# A helical minibinder for a Marinobacter DUF6586 family protein

The binder covered a mostly helical surface of a DUF6586 family protein from Marinobacter. A leucine-rich patch lay beside a band of lysine, arginine and glutamate side chains, and at the edge of the site a helix ran out into a proline-rich loop.

Target sequence, possibly a single domain of the protein: MASQWYSLVSRKIYLARTLLVQLDEAESLPLQEALWQGAVELCLRSRQLLLVMVTRLYQDKRSEPGTLEEMRAQLGDNIPEIAEFDALANGTSNWWTHLDQLEYDQTRPPPAKKTVSDENIIAVAVANGPDRSAKALSRTLAELKHFIDTLEDRHSEW

Starting design, a 70-residue minibinder: GSRRRRGRRLTPEELEELEASMAALVAAFEFLVEEVERGDFSDEERREIIAELYEDLAVAFERVRRRYAR

Predicted complex (target, then binder):
Amino acid sequence: MASQWYSLVSRKIYLARTLLVQLDEAESLPLQEALWQGAVELCLRSRQLLLVMVTRLYQDKRSEPGTLEEMRAQLGDNIPEIAEFDALANGTSNWWTHLDQLEYDQTRPPPAKKTVSDENIIAVAVANGPDRSAKALSRTLAELKHFIDTLEDRHSEW
Amino acid sequence: GSRRRRGRRLTPEELEELEASMAALVAAFEFLVEEVERGDFSDEERREIIAELYEDLAVAFERVRRRYAR
């Protein structure tokens, strides 16, 4: 079970890195943006599948929570991995919060001016905006990979 | 058919943004498919990875669509 889901998440991380490697060689801004957006989407997919991976450790039903809240609703609050995810989500600067900021950015155009109250509410949460560099996303991928490697080792008692 | 004209209306700026986002995703995923086809994978592995990529693209499209469905 863990091996199958671990392999799937690992592959998504690998493919996201493949896009980032190509981004370093991209010659045009449209291509750079395309590769970057694709890499972000695969990172977000990886986190979603990580939630599924952890959920399958505790139940056999085919469930695919898409958020930490959905996962908590299915498994309750007494799961060690949920506490780990809560600590990440409530932290100030880590791979989870970086992905949260990027996910938000994927849903709106880049800020040119501040003209609406909805943007002000969000801007308070991310005063300087997310780091959109390929280097920052590579670091987030490495941290995500380390997290799933640790999780796999924790549950591989063979 | 071409019947879906009565739904939620996008501004011209929103439509342009939607089209650019989808085009970017298609370009990125086409690149990945080419890399998988060039990679050292068995035919079974290649088929499986490409099917996974199409599912990933569908998820990405849904995220873009949700942006404009509100």

All structures and outcomes here were computed rather than measured, so every statement about binding is a prediction.

The binder's first helix lay over the target's Leu15, Thr18, Leu19 and Ala34, while its second faced the target's Arg11, Lys12, Glu41, Arg45 and Glu103. Every mutation was made in the binder, and each mutant was compared with the working design, the best one found up to that point.

## The leucine patch and its neighbours

The first mutant combined alanine 28 to glutamate with glutamate 55 to arginine. Ala28, in the first helix, had rested against the target's Leu19, and Glu55, in the second, had formed a salt bridge with the target's Arg45. The modelled interaction became much weaker, and the binder had no reliable placement. Either mutation could have been responsible, since one brought a charge to a greasy surface and the other set two arginines face to face.

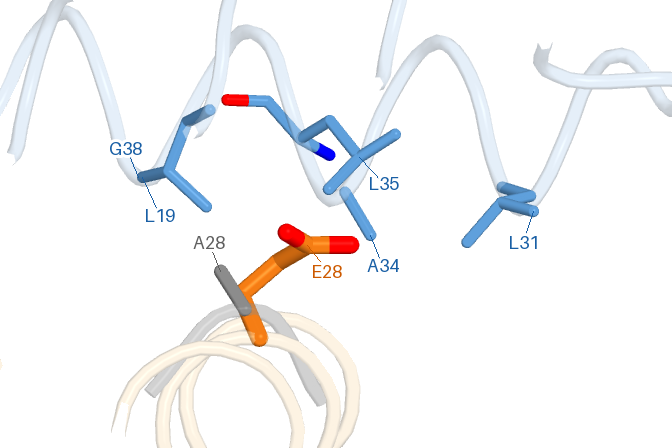
Alanine 28 to glutamate, overlaid on the earlier pose near Leu19, Leu31, Ala34 and Leu35, with the old side chain gray, the new one orange and target residues blue. Dashes in these pictures mark polar contacts in a single prediction; the text counts only contacts that most of the models share.

Leucine 32 to tyrosine altered a first-helix residue that nestled among the target's Leu15, Thr18 and Leu19. This weakened the predicted interaction greatly and left the pose uncertain. A space that suited leucine probably could not take a longer, rigid ring with a polar tip.

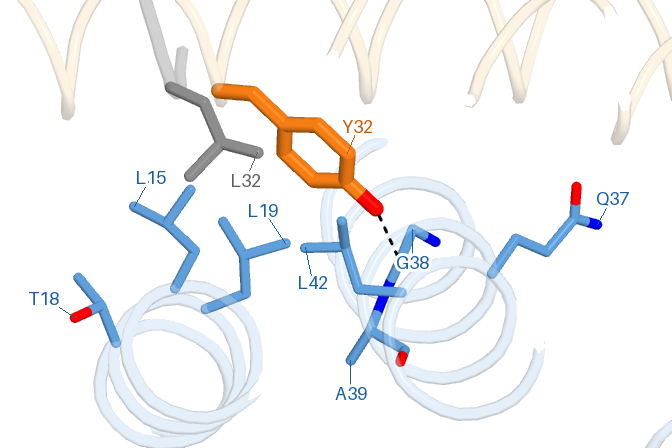
Leucine 32 to tyrosine, with the target's Leu15, Thr18, Leu19 and Leu42.

Leucine 25 to methionine was paired with phenylalanine 31 to histidine. In the first helix, Leu25 had touched the target's Gln37 and Glu41, and Phe31 had covered its Leu19 and Gln22. The modelled interaction got weaker. Met25 kept the same partners, whereas His31 left Leu19, hydrogen-bonded to Gln22 and met the target's Leu31 and Leu35. The binder's Val59 reached the target's Arg45, but its Ala28 and Leu32 lost touch with Leu19 and Thr18, respectively. The hydrogen bond may have been poor compensation for nonpolar packing, though neither mutation was tested alone.

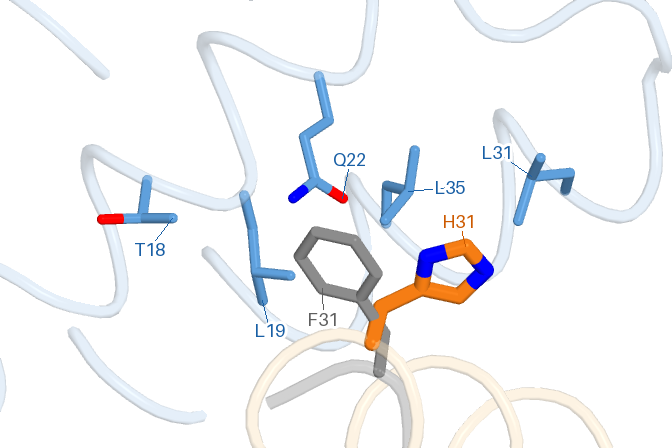
Phenylalanine 31 to histidine, with the target's Leu19, Gln22, Leu31 and Leu35.

## Around the target's Glu41 and Gln37

Leucine 25 to methionine appeared again, now with arginine 63 to tyrosine. Leu25 lay against the target's Gln37 and Glu41, while Arg63, in the second helix, formed salt bridges with Glu41 and Glu103 and leaned on Leu44. The result was a far weaker modelled interaction, with no dependable pose. Methionine had been compatible with docking in the previous mutant, which cast more suspicion on removing the positive charge.

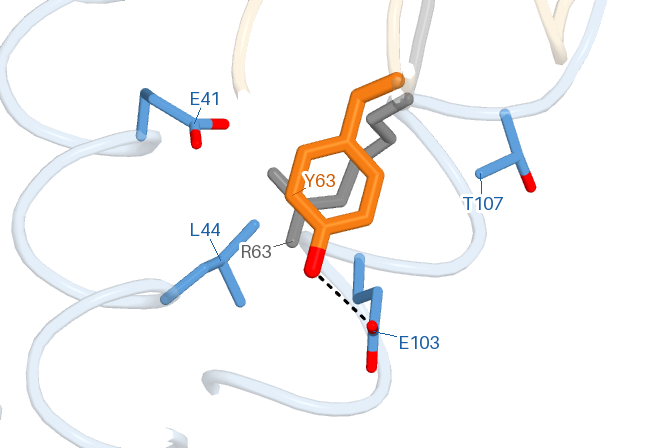
Arginine 63 to tyrosine, with the target's Glu41, Leu44, Glu103 and Thr107.

Arginine 63 to serine changed only that bridge to the target's Glu41 and Glu103. The predicted interaction again weakened sharply. Ser63 hydrogen-bonded to Glu41, but the salt bridges and the packing on Leu44 were gone. Since both a small and a large neutral residue had fared badly, the site seemed to need arginine's combination of charge and reach.

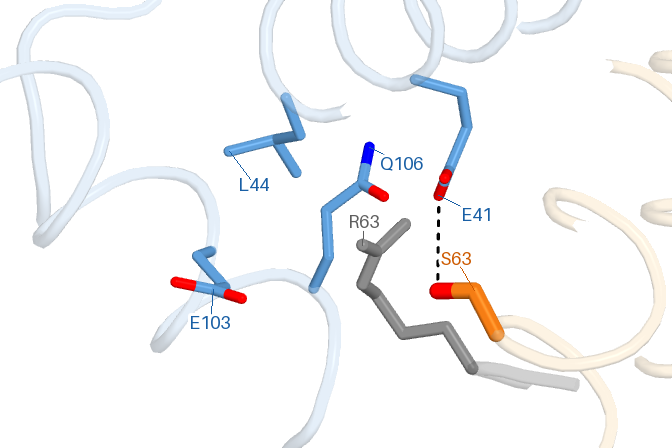
Arginine 63 to serine, with the target's Glu41, Leu44, Glu103 and Gln106.

Serine 21 to glutamine lengthened a first-helix side chain that only grazed the target's Gln37. The modelled interaction was essentially unchanged, and Ser21 stayed. Glutamine made the same glancing contact, suggesting that the position was too peripheral for extra length to matter.

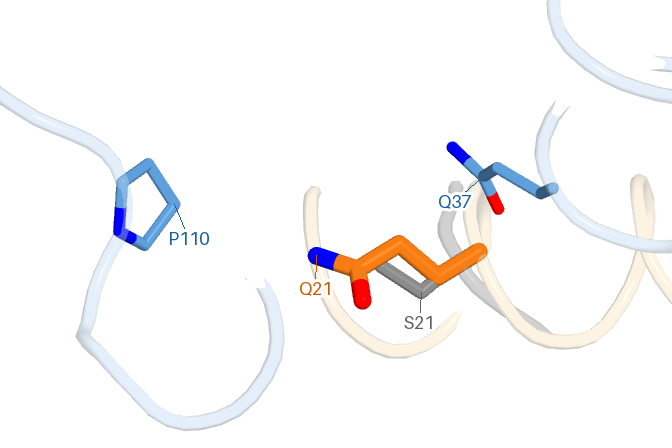
Serine 21 to glutamine, with the target's Gln37 and Pro110.

## Along the first helix

Glutamate 17 to phenylalanine came together with phenylalanine 29 to leucine. Glu17 had no consistent partner, and Phe29 had packed against the target's Leu42. This mutant had a weaker modelled interaction. Phe17 settled on Arg108 and Pro109 in the target's loop, but Leu29 made no lasting contact. The binder's Phe31 gained the target's Leu35, and its Arg67 gained a hydrogen bond to Thr107. Meanwhile, packing was lost between binder Ala28 and target Leu19, binder Leu32 and target Thr18, and binder Arg63 and target Glu41. Leucine was plausibly too short to replace the ring, although the paired mutations left the cause open.

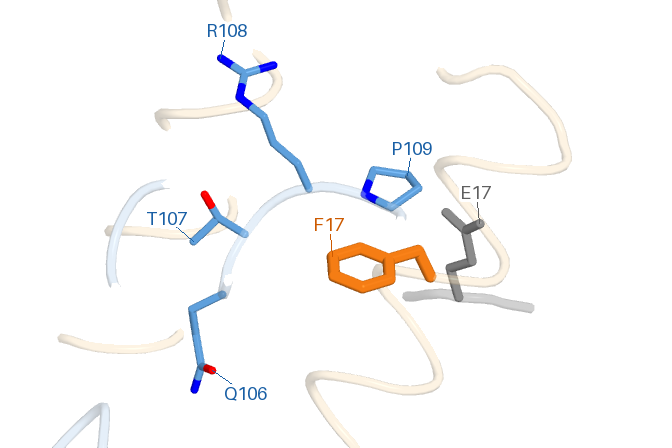
Glutamate 17 to phenylalanine, with the target's Thr107, Arg108 and Pro109.

Alanine 24 to leucine enlarged a residue that sat against the target's Ala34. The predicted interaction stayed about level, so Ala24 was kept. Leu24 touched the target's Glu33 as well as Ala34, while the binder's Ala28 and Leu32 came away from Leu19 and Thr18. The gain and the losses may have cancelled.

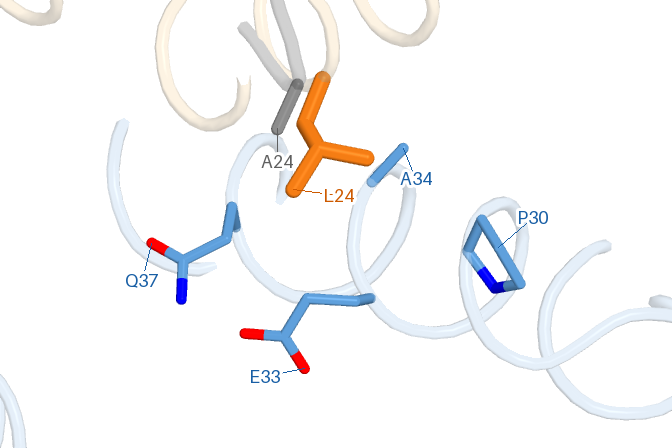
Alanine 24 to leucine, with the target's Glu33, Ala34 and Gln37.

## The charged band

Alanine 60 to leucine added bulk where the second helix passed over the target's Glu41. The modelled interaction got much weaker. Leu60 still touched Glu41, but the binder's Glu55 lost its salt bridge to Arg45, and its Arg63 lost the one to Glu103. The larger side chain probably propped the helix away from these partners.

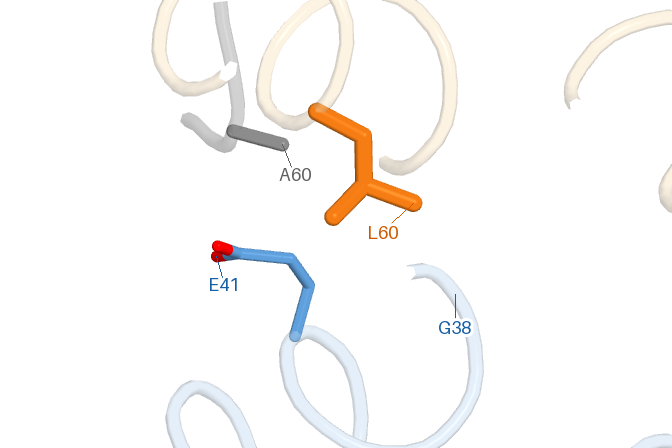
Alanine 60 to leucine, with the target's Gly38 and Glu41.

Aspartate 56 to glutamine and arginine 63 to tryptophan were made together in the second helix. Asp56 had paired with the target's Lys12 and Arg45 and touched Leu42, while Arg63 had bridged its Glu41 and Glu103. The predicted interaction weakened severely, and no convincing pose emerged. Losing Arg63 had already been very costly by itself, so the contribution of Gln56 could not be judged.

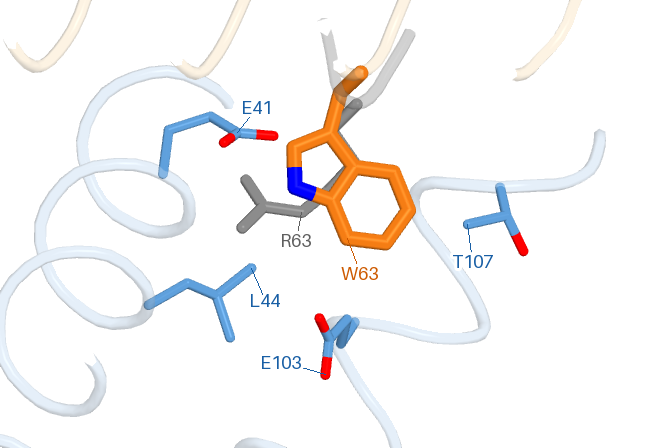
Arginine 63 to tryptophan, superimposed on the earlier pose beside the target's Glu41, Leu44 and Glu103.

Leucine 25 to arginine accompanied aspartate 56 to asparagine. Leu25 had rested on the target's Gln37 and Glu41, and Asp56 had linked its Lys12 and Arg45. A much weaker modelled interaction followed, again without a settled pose. Asparagine has nearly the shape of aspartate but cannot form salt bridges, so the missing charge was a likely cause. Crowding by Arg25 was also possible.

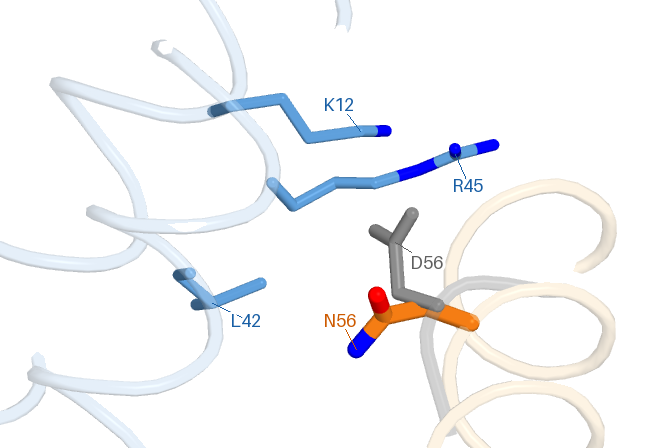
Aspartate 56 to asparagine, placed on the earlier pose with the target's Lys12, Leu42 and Arg45.

## The target's Leu15, Leu19 and Ala34

Alanine 28 to histidine put a ring where a methyl group had met the target's Leu19. The modelled interaction was far weaker, and the binder could not be placed with confidence. Along with the earlier glutamate mutant, this suggested a tight, nonpolar spot with no room for a larger polar side chain.

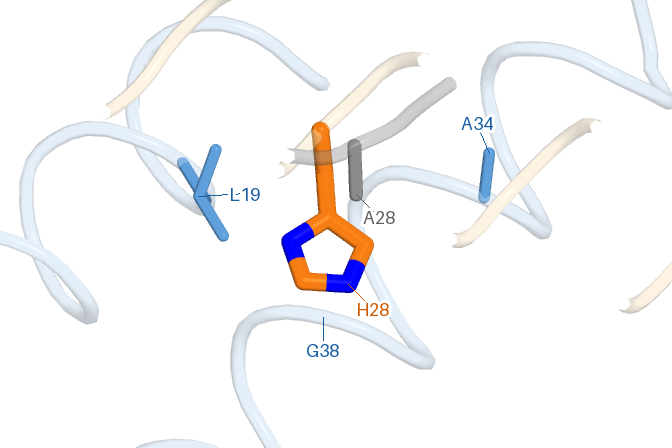
Alanine 28 to histidine, with the target's Leu19, Ala34 and Gly38.

Leucine 32 to methionine was combined with leucine 53 to proline. These leucines, one from each helix, had both touched the target's Leu15, and Leu32 also met Thr18 and Leu19. The predicted interaction became much weaker, with no trustworthy pose. Proline disrupts backbone hydrogen bonding and probably distorted the second helix, so the mutant revealed little about the milder methionine substitution.

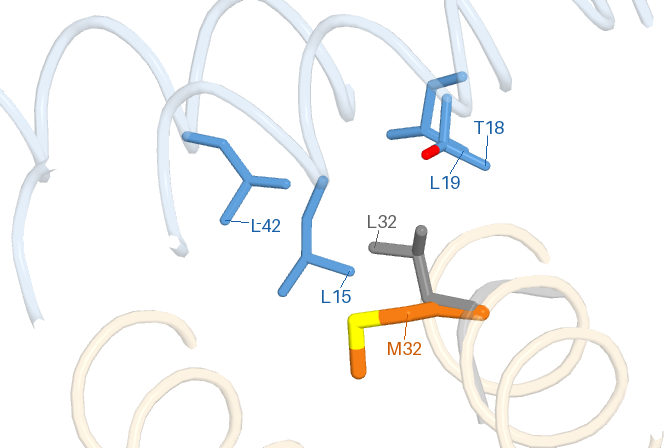
Leucine 32 to methionine, laid over the earlier pose with the target's Leu15, Thr18, Leu19 and Leu42.

Alanine 27 to isoleucine changed a first-helix residue that just brushed the target's Ala34. The modelled interaction got stronger, and this mutant became the working design. Ile27 packed properly against Ala34, with no contacts lost elsewhere. Unlike neighbouring position 28, this spot apparently had spare room that a larger nonpolar side chain could fill.

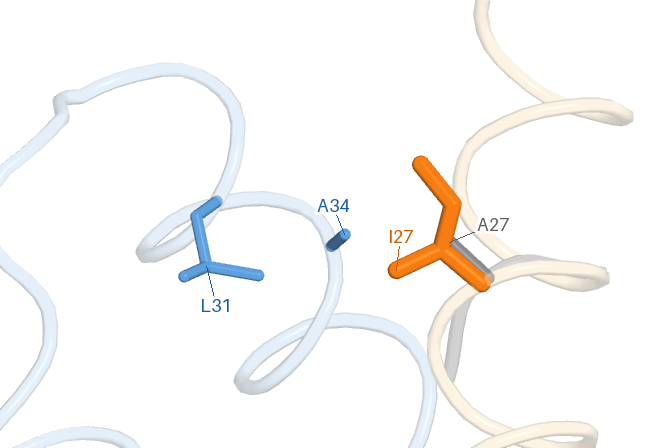
Alanine 27 to isoleucine, with the target's Leu31 and Ala34.

## The proline-rich loop and the rim

Glutamate 17 to phenylalanine was now tested alone, with Ile27 in place. In this design Glu17 lightly touched the target's Pro110. The predicted interaction hardly moved, and the mutation was dropped. Phe17 packed on Pro110, but this outlying contact seemed to add little. That pointed to Leu29 as the likelier problem in the earlier pair, although the backgrounds differed.

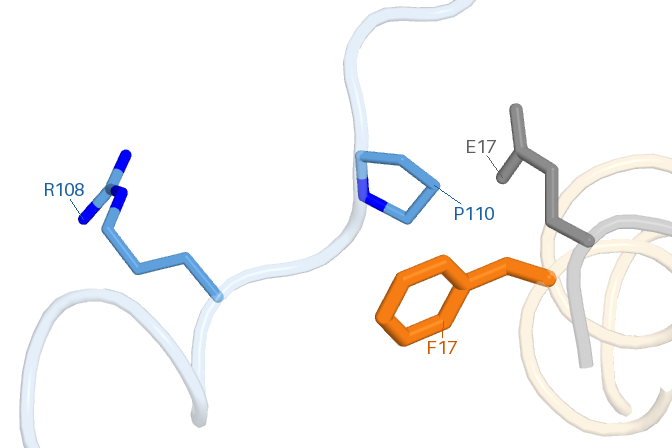
Glutamate 17 to phenylalanine, with the target's Arg108 and Pro110.

Arginine 46 to lysine and tyrosine 68 to alanine both fell in the second helix. Arg46 had no regular target contact, and Tyr68 only skimmed the target's Pro110. The modelled interaction strengthened, and both mutations joined Ile27 in the working design. Neither new residue touched the target consistently, and the binder's Arg63 lost its packing against Glu41 while keeping the salt bridge. The contacts did not explain the gain, and neither mutation could be credited alone.

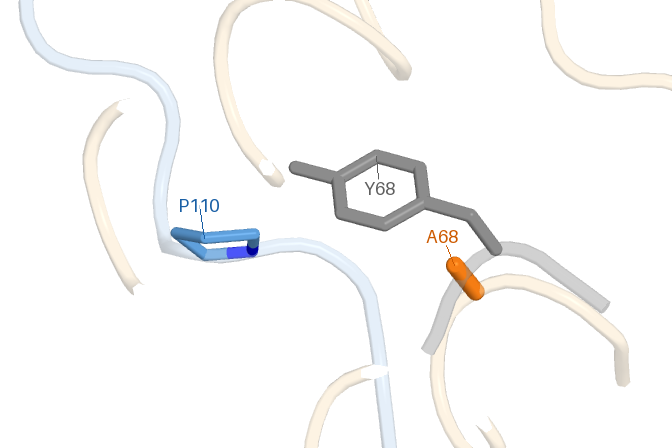
Tyrosine 68 to alanine, with the target's Pro110.

Glutamate 14 to serine replaced a residue early in the first helix that had no stable partner. It made no appreciable difference to the modelled interaction and was not kept. Ser14 also stayed clear of the target, as expected for a position outside the interface.

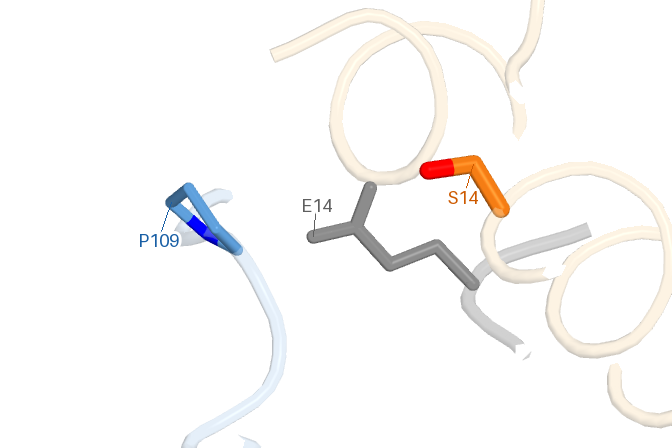
Glutamate 14 to serine, with the target's Pro109.

Alanine 24 to valine revisited the contact with the target's Ala34. This time the predicted interaction got weaker. Val24 touched Ala34 and Gln37, and the binder's Phe31 gained Leu35, but its Leu25, Ala28 and Leu32 lost Gln37, Leu19 and Thr18, respectively. The last two losses had also occurred with leucine at position 24, at no net cost, so they were not a sufficient explanation. Valine's branching close to the backbone may have been harder to accommodate, particularly with Ile27 now nearby.

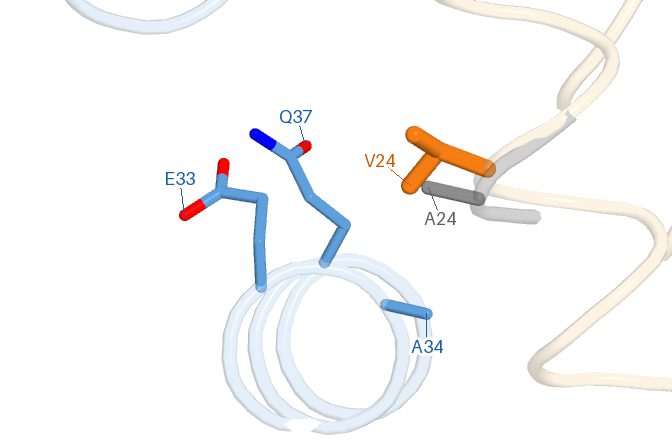
Alanine 24 to valine, with the target's Glu33, Ala34 and Gln37.

Glutamate 52 to tyrosine was paired with arginine 67 to isoleucine, both in the second helix. Glu52 had formed salt bridges with the target's Arg11 and Lys12. Arg67 had lain along its Asp105, Gln106 and Thr107, hydrogen-bonding to the Gln106 backbone. The modelled interaction got much weaker. Tyr52 touched only the target's Leu8, and Ile67 only Thr107. Plain packing probably could not replace the polar links, though the cost could not be divided between the two mutations.

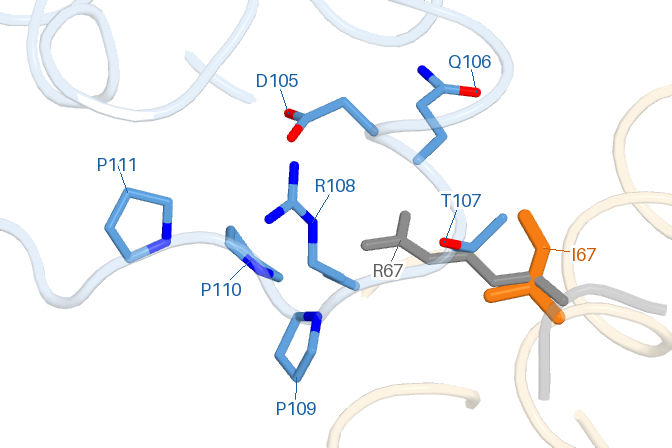
Arginine 67 to isoleucine, with the target's Asp105, Gln106, Thr107 and the adjoining loop.

## What this surface asks of a binder

The best design carried alanine 27 to isoleucine, arginine 46 to lysine and tyrosine 68 to alanine. Its interface was modelled with confidence, and its predicted interaction was stronger than that of the starting design.

Final sequence: GSRRRRGRRLTPEELEELEASMAALVIAFEFLVEEVERGDFSDEEKREIIAELYEDLAVAFERVRRRAAR

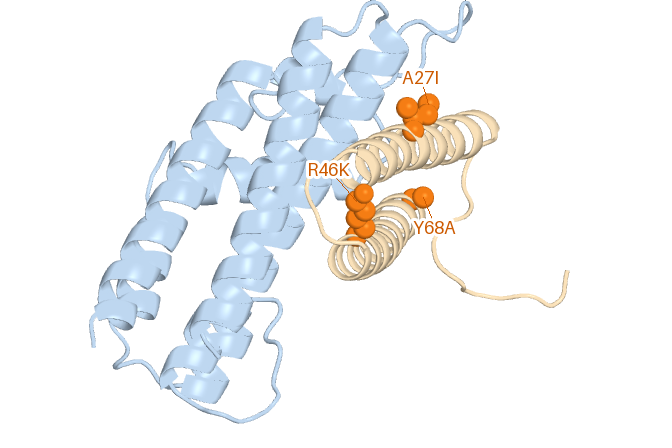
The final complex, with the target pale blue, the binder pale orange and the side chains that differ from the start as orange spheres.

On the leucine patch, the predictions favored closely fitted nonpolar side chains. The binder's Leu32 and small Ala28 sat against the target's Leu19, and Ile27 filled the space beside its Ala34. The binder's Phe29 on Leu42, Phe31 on Leu19 and Leu53 on Leu15 also looked worth keeping, though they were only changed in pairs.

Across the charged band, the predictions favored complementary charges. The clearest case was the binder's Arg63, spanning the target's Glu41 and Glu103. Paired mutations also supported acidic residues at binder positions 52, 55 and 56, facing the target's Arg11, Lys12 and Arg45, and an arginine at 67 to reach the Gln106 backbone.

The changes to avoid, by these predictions, were extra bulk at binder positions 28, 32 and 60, valine at 24, proline within the second helix, and neutralizing or reversing the paired charges. Mutations at binder positions 14, 17 and 21 made little difference on their own. The one gain traceable to a single mutation came from filling a nonpolar gap while leaving the existing contacts intact.